Client: My target is TsaE, a tRNA threonylcarbamoyladenosine biosynthesis protein from a Rhodothermaceae bacterium: MSLTELATAHNHQRCTVAQNSVRLVTLLTFGPKETHALGQWIGARLPDDAVVGLDGTLGTGKTCFVQGLAHGLGVPADTHVTSPAYNLIQTYMIDQQKLTHIDFYRLPSLSVDDFMLFEEAFLGPRNIVVAEWASGFIENFAPEPLHIMISKEPEENTRRIKVSSSSSTYAQLLNKLSDYANIDN

My starting design is a 70-residue minibinder: MRDANGRVWVITSREQFQQPNGRYVAMVDLVLAEEEDEALPEQLEITITSDEELTDAQIDEIVSDHLASN

This is the structural model for those sequences.
Amino acid sequence: MSLTELATAHNHQRCTVAQNSVRLVTLLTFGPKETHALGQWIGARLPDDAVVGLDGTLGTGKTCFVQGLAHGLGVPADTHVTSPAYNLIQTYMIDQQKLTHIDFYRLPSLSVDDFMLFEEAFLGPRNIVVAEWASGFIENFAPEPLHIMISKEPEENTRRIKVSSSSSTYAQLLNKLSDYANIDN
Amino acid sequence: MRDANGRVWVITSREQFQQPNGRYVAMVDLVLAEEEDEALPEQLEITITSDEELTDAQIDEIVSDHLASN
């Protein structure tokens, strides 16, 4: 990862710039059922100790996607998966591993105490982390996460979902996802 | 846009959203414009975090400056 923070800040308002060479797959979903199904497909194929960062504005379907992802990991379908909101962190036990669901929405910045809390939440082994509103926070704990960006398209109920990572850890997942995208297009 | 090695990149998407804390994140994806051989395109993702919302022109300027320096 290459970071030119000082040079960029000098030329523009206080901006931080990060660059990554990535493998990237883009998909469209047409409604919440498809968004959930994509989440489930990915969840079932996550490598051990995966860290997933999820971004998108309110109403794009982030929680719907996370519900799918949790179901793909093995969380029972009669759902207990909701955004952590006030608690920031929720943990679900799945057989021999756990899913740690984080929501950075209510966090204005990382205090020392926050950093220590989240550092522990990201610890493995057998821990899959999914963080909503991840950009700007998740990088402190996982430099090369699987990143998912959900955006609205002009068409009704259509979402653009970009899945990327700079880590070889997710290369097989992304290759399979690329094949999945071509079939379900 | 040209990087420090003279290779030409094309922006394929710009997405910007405001975080709940009021900061803005712009994500810019780029592919190599041309390869003489049939190699798969190399992809870059540039993430810009800013205190203020950026126009597409400002995003492009930041990306261009970053590529030229790196």
């Amino acid at each position: 990862m290459s970071l030119t923070e000082l040079a960029t800040a000098h030329n523009h308002q206080r901006c931080t710039v990060a660059q990554n060479s990535v493998r990237l797959v883009t998909l469209l979903t047409f409604g919440p059922k498809e968004t959930h199904a994509l989440g489930q497909w990915i969840g079932a194929r996550l490598p051990d100790d995966a860290v997933v960062g999820l971004d998108g504005t309110l109403g794009t379907g982030k929680t719907c996607f996370v519900q799918g992802l949790a179901h793909g990991l093995g969380v029972p379908a009669d759902t207990h998966v909701t955004s952590p909101a006030y608690n920031l962190i929720q943990t679900y036990m799945i057989d021999q591993q756990k899913l740690t669901h984080i929501d950075f929405y209510r966090l204005p910045s990382l205090s020392v105490d926050d950093f220590m809390l989240f550092e522990e939440a990201f610890l493995g082994p057998r821990n899959i982390v999914v963080a909503e509103w991840a950009s700007g926070f998740i990088e402190n704990f996982a430099p090369e996460p699987l990143h998912i960006m959900i955006s609205k398209e002009p068409e009704e109920n259509t979402r653009r979902i970009k899945v990327s990572s700079s880590s070889s850890t997710y290369a097989q997942l992304l290759n399979k996802l690329s094949d999945y995208a071509n079939i379900d297009n | 846009m040209r990087d420090a090695n003279g290779r030409v990149w094309v922006i394929t998407s710009r997405e910007q959203f405001q975080q709940p804390n009021g900061r803005y994140v712009a994500m810019v994806d780029l592919v190599l414009a041309e390869e003489e051989d049939e190699a798969l395109p190399e992809q870059l993702e540039i993430t810009i975090t800013s205190d203020e919302e950026l126009t597409d022109a400002q995003i492009d300027e930041i990306v261009s400056d970053h590529l030229a320096s790196n």

How does it sit?

Consultant: Every structure and binding outcome here is computed rather than measured. The binder's fourth strand pairs, backbone to backbone, with target residues Thr16 through Val22. On its second strand, Phe17 rests against target Asp55 and Met149, and the nearby loop's Pro20 meets target Tyr105 and Trp133. Binder Glu15 and Asp29 form salt bridges with target Arg160 and Lys162, respectively.

Client: I need a binder at least as good as the start. Does Ser13→Glu + Pro20→Tyr + Asn21→Pro + Asn70→Tyr clear that bar?

Consultant: No, it is predicted to fall far short. Binder residue 20 leaves target Tyr105 and Trp133 for Arg106 and Pro108. Moving the proline may reshape the loop, though no mutation is isolated.

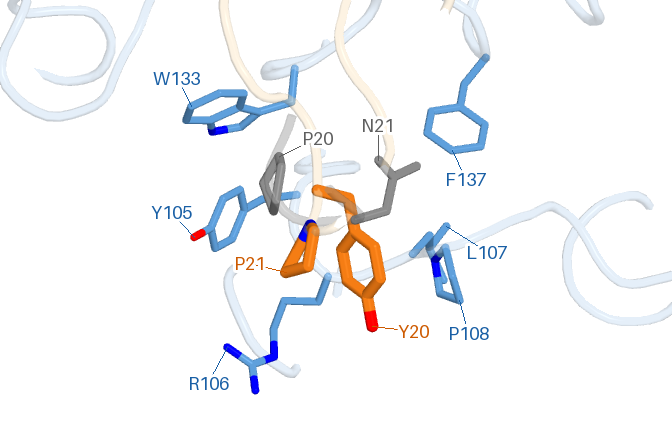
Pro20→Tyr + Asn21→Pro near target Tyr105 and Trp133, with old side chains gray, new ones orange and target residues blue. Dashes in these pictures mark polar contacts in a single prediction; the discussion ignores those that don't recur across predictions.

Client: Should Glu15→Phe + Ile62→His go into affinity maturation?

Consultant: No, it seems to undermine predicted binding severely. Phe15 still touches target Met149 but cannot replace glutamate's bonds to Ser151 and Arg160, a plausible cost. Binder His62 settles against target Cys15.

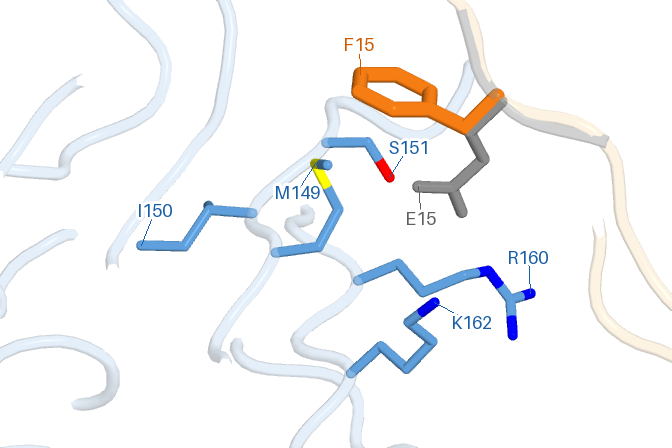
Glu15→Phe near target Met149, Ser151 and Arg160.

Client: Estimate whether Glu45→Asp + Ile46→Leu + Glu52→Ser + His66→Trp improves, impairs or maintains binding.

Consultant: It likely impairs modelled binding greatly. The shorter Asp45 bonds to target Ser164 but loses Val22, as does binder Gln43's backbone, suggesting frayed strand pairing. Trp66 also lacks histidine's hydrogen bond to target Gln19.

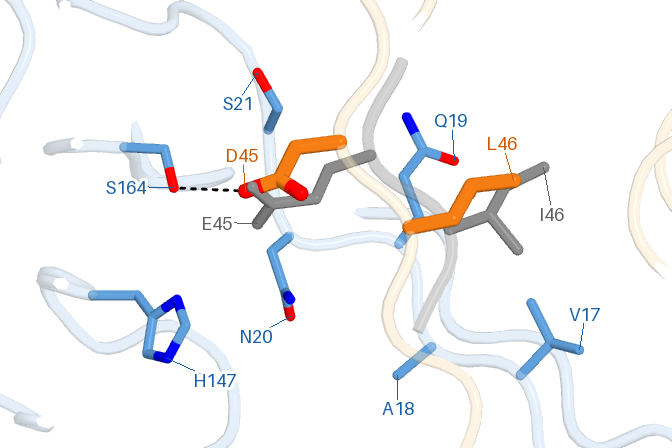
Glu45→Asp + Ile46→Leu near target Gln19, Asn20 and Ser164.

Client: How should Gln19→His + Gln43→Arg + Glu53→Lys + His66→Asn rank against the start?

Consultant: Above it in predicted binding, so this becomes the current lead. Binder residue 19 switches its hydrogen bond from the backbone of target Ser135 to that of Phe104, and its new ring nestles among target Tyr105, Trp133 and Phe137. That aromatic fit may explain the gain, though four mutations arrive together. Binder Arg43 preserves strand pairing, and Asn66 still bonds to target Gln19.

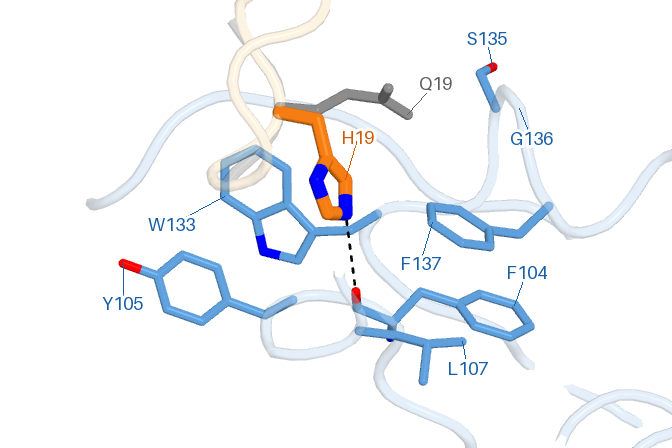
Gln19→His near target Phe104, Tyr105, Trp133 and Phe137.

Client: I'm deciding whether to order Gln18→Leu + Asp51→Asn. Does it bind better or worse than the current lead?

Consultant: Worse; predicted binding drops. Binder loop residue 51 loses its backbone hydrogen bond to target Arg14, and binder Glu15 loses a salt bridge to target Lys162. Either could matter.

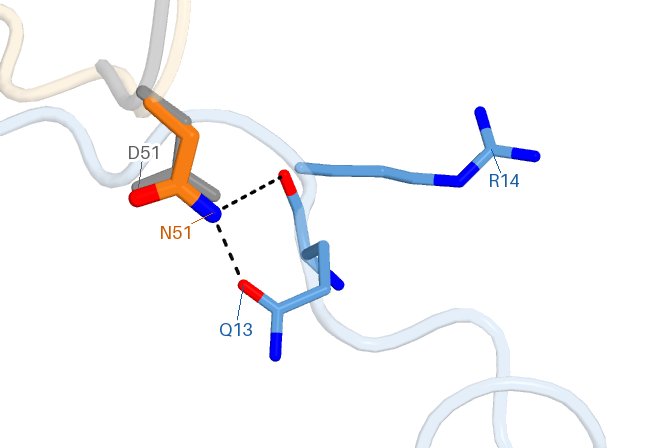
Asp51→Asn near target Gln13 and Arg14.

Client: With Leu44→Ala + Ile62→Tyr, does the binder become less sticky?

Consultant: Yes, much less, by prediction. Leu44 lies against target Gln19 and Ser21, whereas alanine only grazes that strand. Tyr62, on the binder's helix, reaches target Cys15, apparently without compensating.

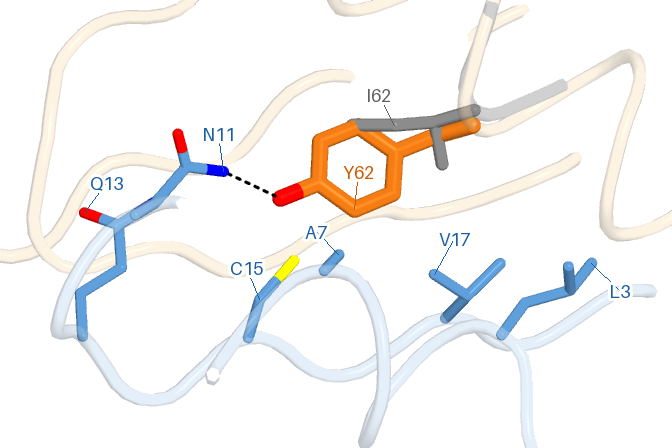
Ile62→Tyr near target Cys15 and Val17.

Client: Does Glu45→Arg + Thr49→Gln at least match the current lead?

Consultant: Yes, it surpasses it in the predictions, and both mutations carry forward. Both positions keep their strand pairing. The long Arg45 retains contact with target Val22 and Ser164 and adds a hydrogen bond to His147, while binder Arg43 now leans on target Leu24. These additions may help, but Gln49 could also contribute.

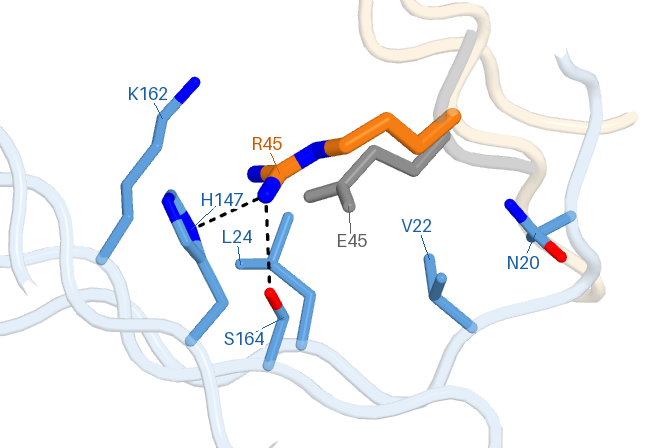
Glu45→Arg near target Val22, His147 and Ser164.

Client: Should Phe17→Asp + Asp29→Tyr + Arg43→Lys + Glu52→Phe go into affinity maturation?

Consultant: No, it is expected to weaken binding. Binder residue 17 trades target Asp55, Trp133 and Met149 for Gly56 and Thr57, probably sacrificing hydrophobic burial. Tyr29 cannot form the salt bridge to target Lys162.

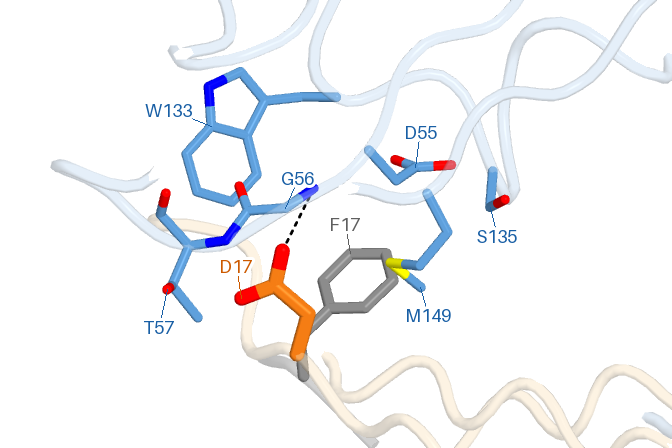
Phe17→Asp near target Thr57, Trp133 and Met149.

Client: What is your estimate for His19→Gln + Arg45→Leu?

Consultant: It likely impairs computed binding. Binder Gln19 returns to target Ser135, abandoning the aromatic cluster. Leu45 keeps the strand pairing but cannot hydrogen-bond to target His147 or Ser164. Both losses fit the earlier gains, without showing which matters more.

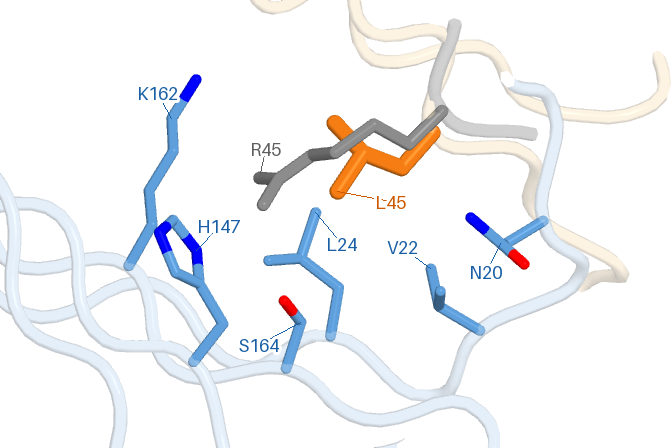
Arg45→Leu near target His147 and Ser164.

Client: Where does Ser13→Ala + Glu15→Lys + Phe17→Met + Ser50→Leu rank?

Consultant: Far below the current lead in predicted binding. The variant has no reliable placement, so its contacts are unknown. Lys15 might be repelled by target Arg160, and Ala13 lacks the hydroxyl that bonds to target Lys162.

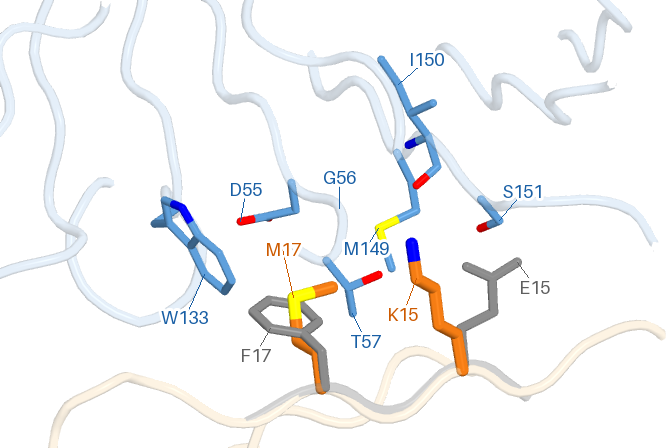
Phe17→Met + Glu15→Lys, overlaid on the current lead's pose, near target Trp133, Met149 and Ser151.

Client: Would Leu40→Val + Leu44→Thr + Glu52→Ile + Asp65→Thr bind better or worse?

Consultant: Worse, as modelled. Thr44 gains a hydrogen bond to the backbone of target Asn20 but gives up leucine's packing against target Gln19 and Ser21, seemingly a poor exchange. The other positions make no lasting contact before or after.

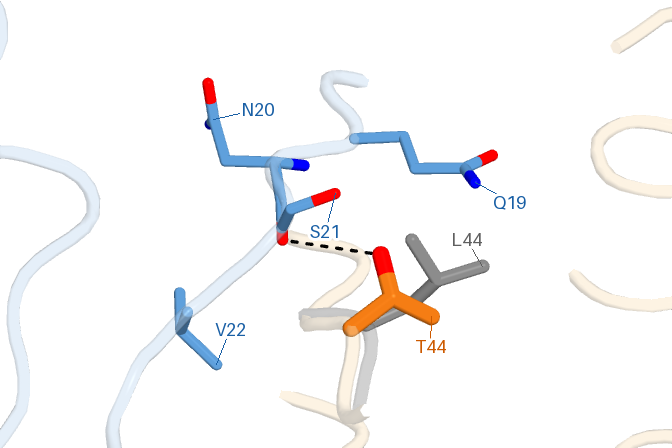
Leu44→Thr near target Gln19, Asn20 and Ser21.

Client: Does Gln18→Phe + Arg45→Met + Gln49→Leu + Glu52→Pro make it less sticky?

Consultant: Yes, predicted binding falls sharply. Met45 forfeits the hydrogen bonds to target His147 and Ser164, and binder His19 shifts its bond from target Phe104 to Trp133. New packing by binder Leu49 and Pro52 apparently cannot offset this.

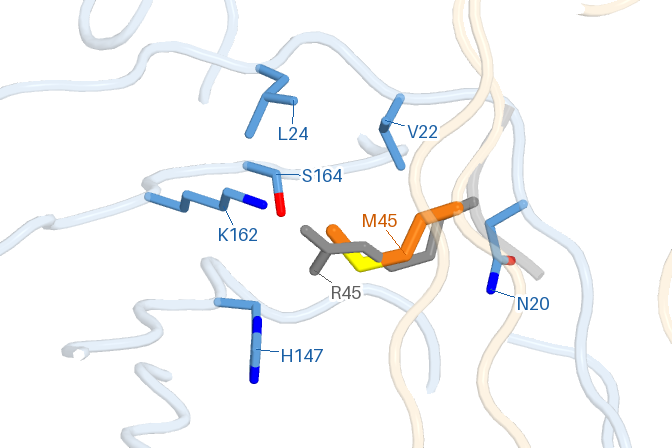
Arg45→Met near target Val22, His147 and Ser164.

Client: Is Asp29→Asn + Leu44→Tyr at least as good as the current lead?

Consultant: No, it falls well short in the predictions. Asn29 still touches target Leu24 but loses the salt bridge to Lys162, suggesting that charge matters. The bulky Tyr44 may also disturb its neighbours, since binder Ile46 loses contact with target Gln19.

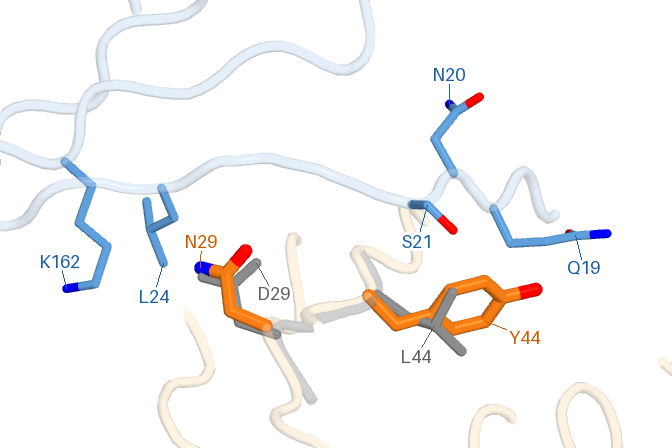
Leu44→Tyr + Asp29→Asn near target Gln19, Leu24 and Lys162.

Client: Does Glu15→Met + Asp29→Met + Glu61→Lys + Leu67→Phe belong in affinity maturation?

Consultant: No, modelled binding suffers badly. Both methionines lie against the target, but the salt bridges to its Arg160 and Lys162 vanish. Nonpolar contact seems a poor substitute beside these basic residues.

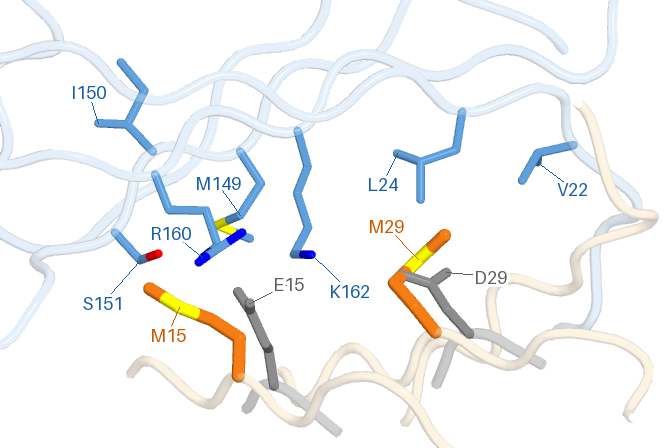
Glu15→Met + Asp29→Met near target Arg160 and Lys162.

Client: Would Pro20→Ile + Ile48→Trp improve, impair or maintain binding?

Consultant: It is predicted to impair it greatly. No dependable pose emerges, so contacts cannot explain why. Losing proline could loosen the loop beside target Tyr105 and Trp133, or tryptophan could crowd target Cys15 and Val17, where Ile48 fits.

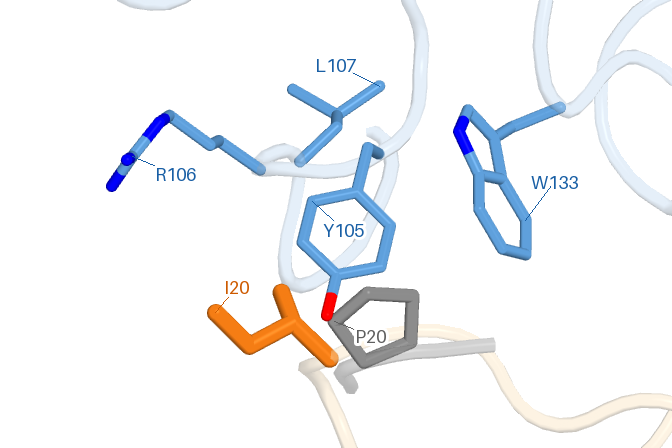
Pro20→Ile near target Tyr105 and Trp133.

Client: Which design is best overall?

Consultant: The one carrying Gln19→His + Gln43→Arg + Glu45→Arg + Thr49→Gln + Glu53→Lys + His66→Asn, predicted to bind far better than the start, with a confidently modelled interface: MRDANGRVWVITSREQFQHPNGRYVAMVDLVLAEEEDEALPERLRITIQSDEKLTDAQIDEIVSDNLASN

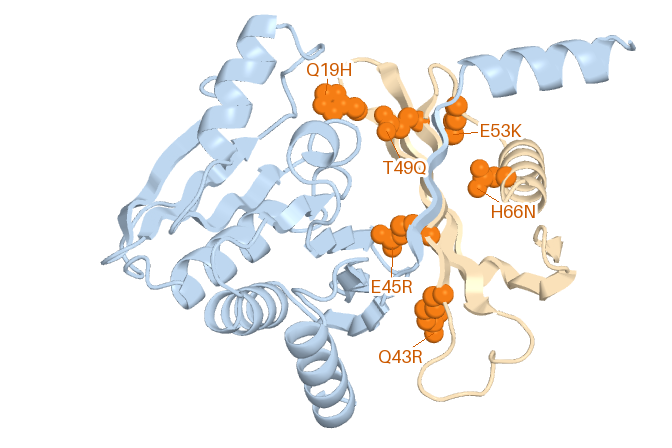
The final complex, with the target pale blue, the binder pale orange and side chains that differ from the start as orange spheres.

Client: What does this target want from a binder?

Consultant: The predictions favor a strand paired with target Thr16 through Val22, carrying medium-sized hydrophobic side chains at binder positions 44, 46 and 48 and a long hydrogen-bond donor, arginine, at 45. Around target Trp133, they favor the rings of binder Phe17, His19 and Pro20. Opposite target Arg160 and Lys162, they favor acids at binder positions 15 and 29.

They argue against removing those acids, shrinking or enlarging Leu44, making position 45 nonpolar, or replacing Phe17 or Pro20. Since every variant combines mutations, each single-position preference remains an inference.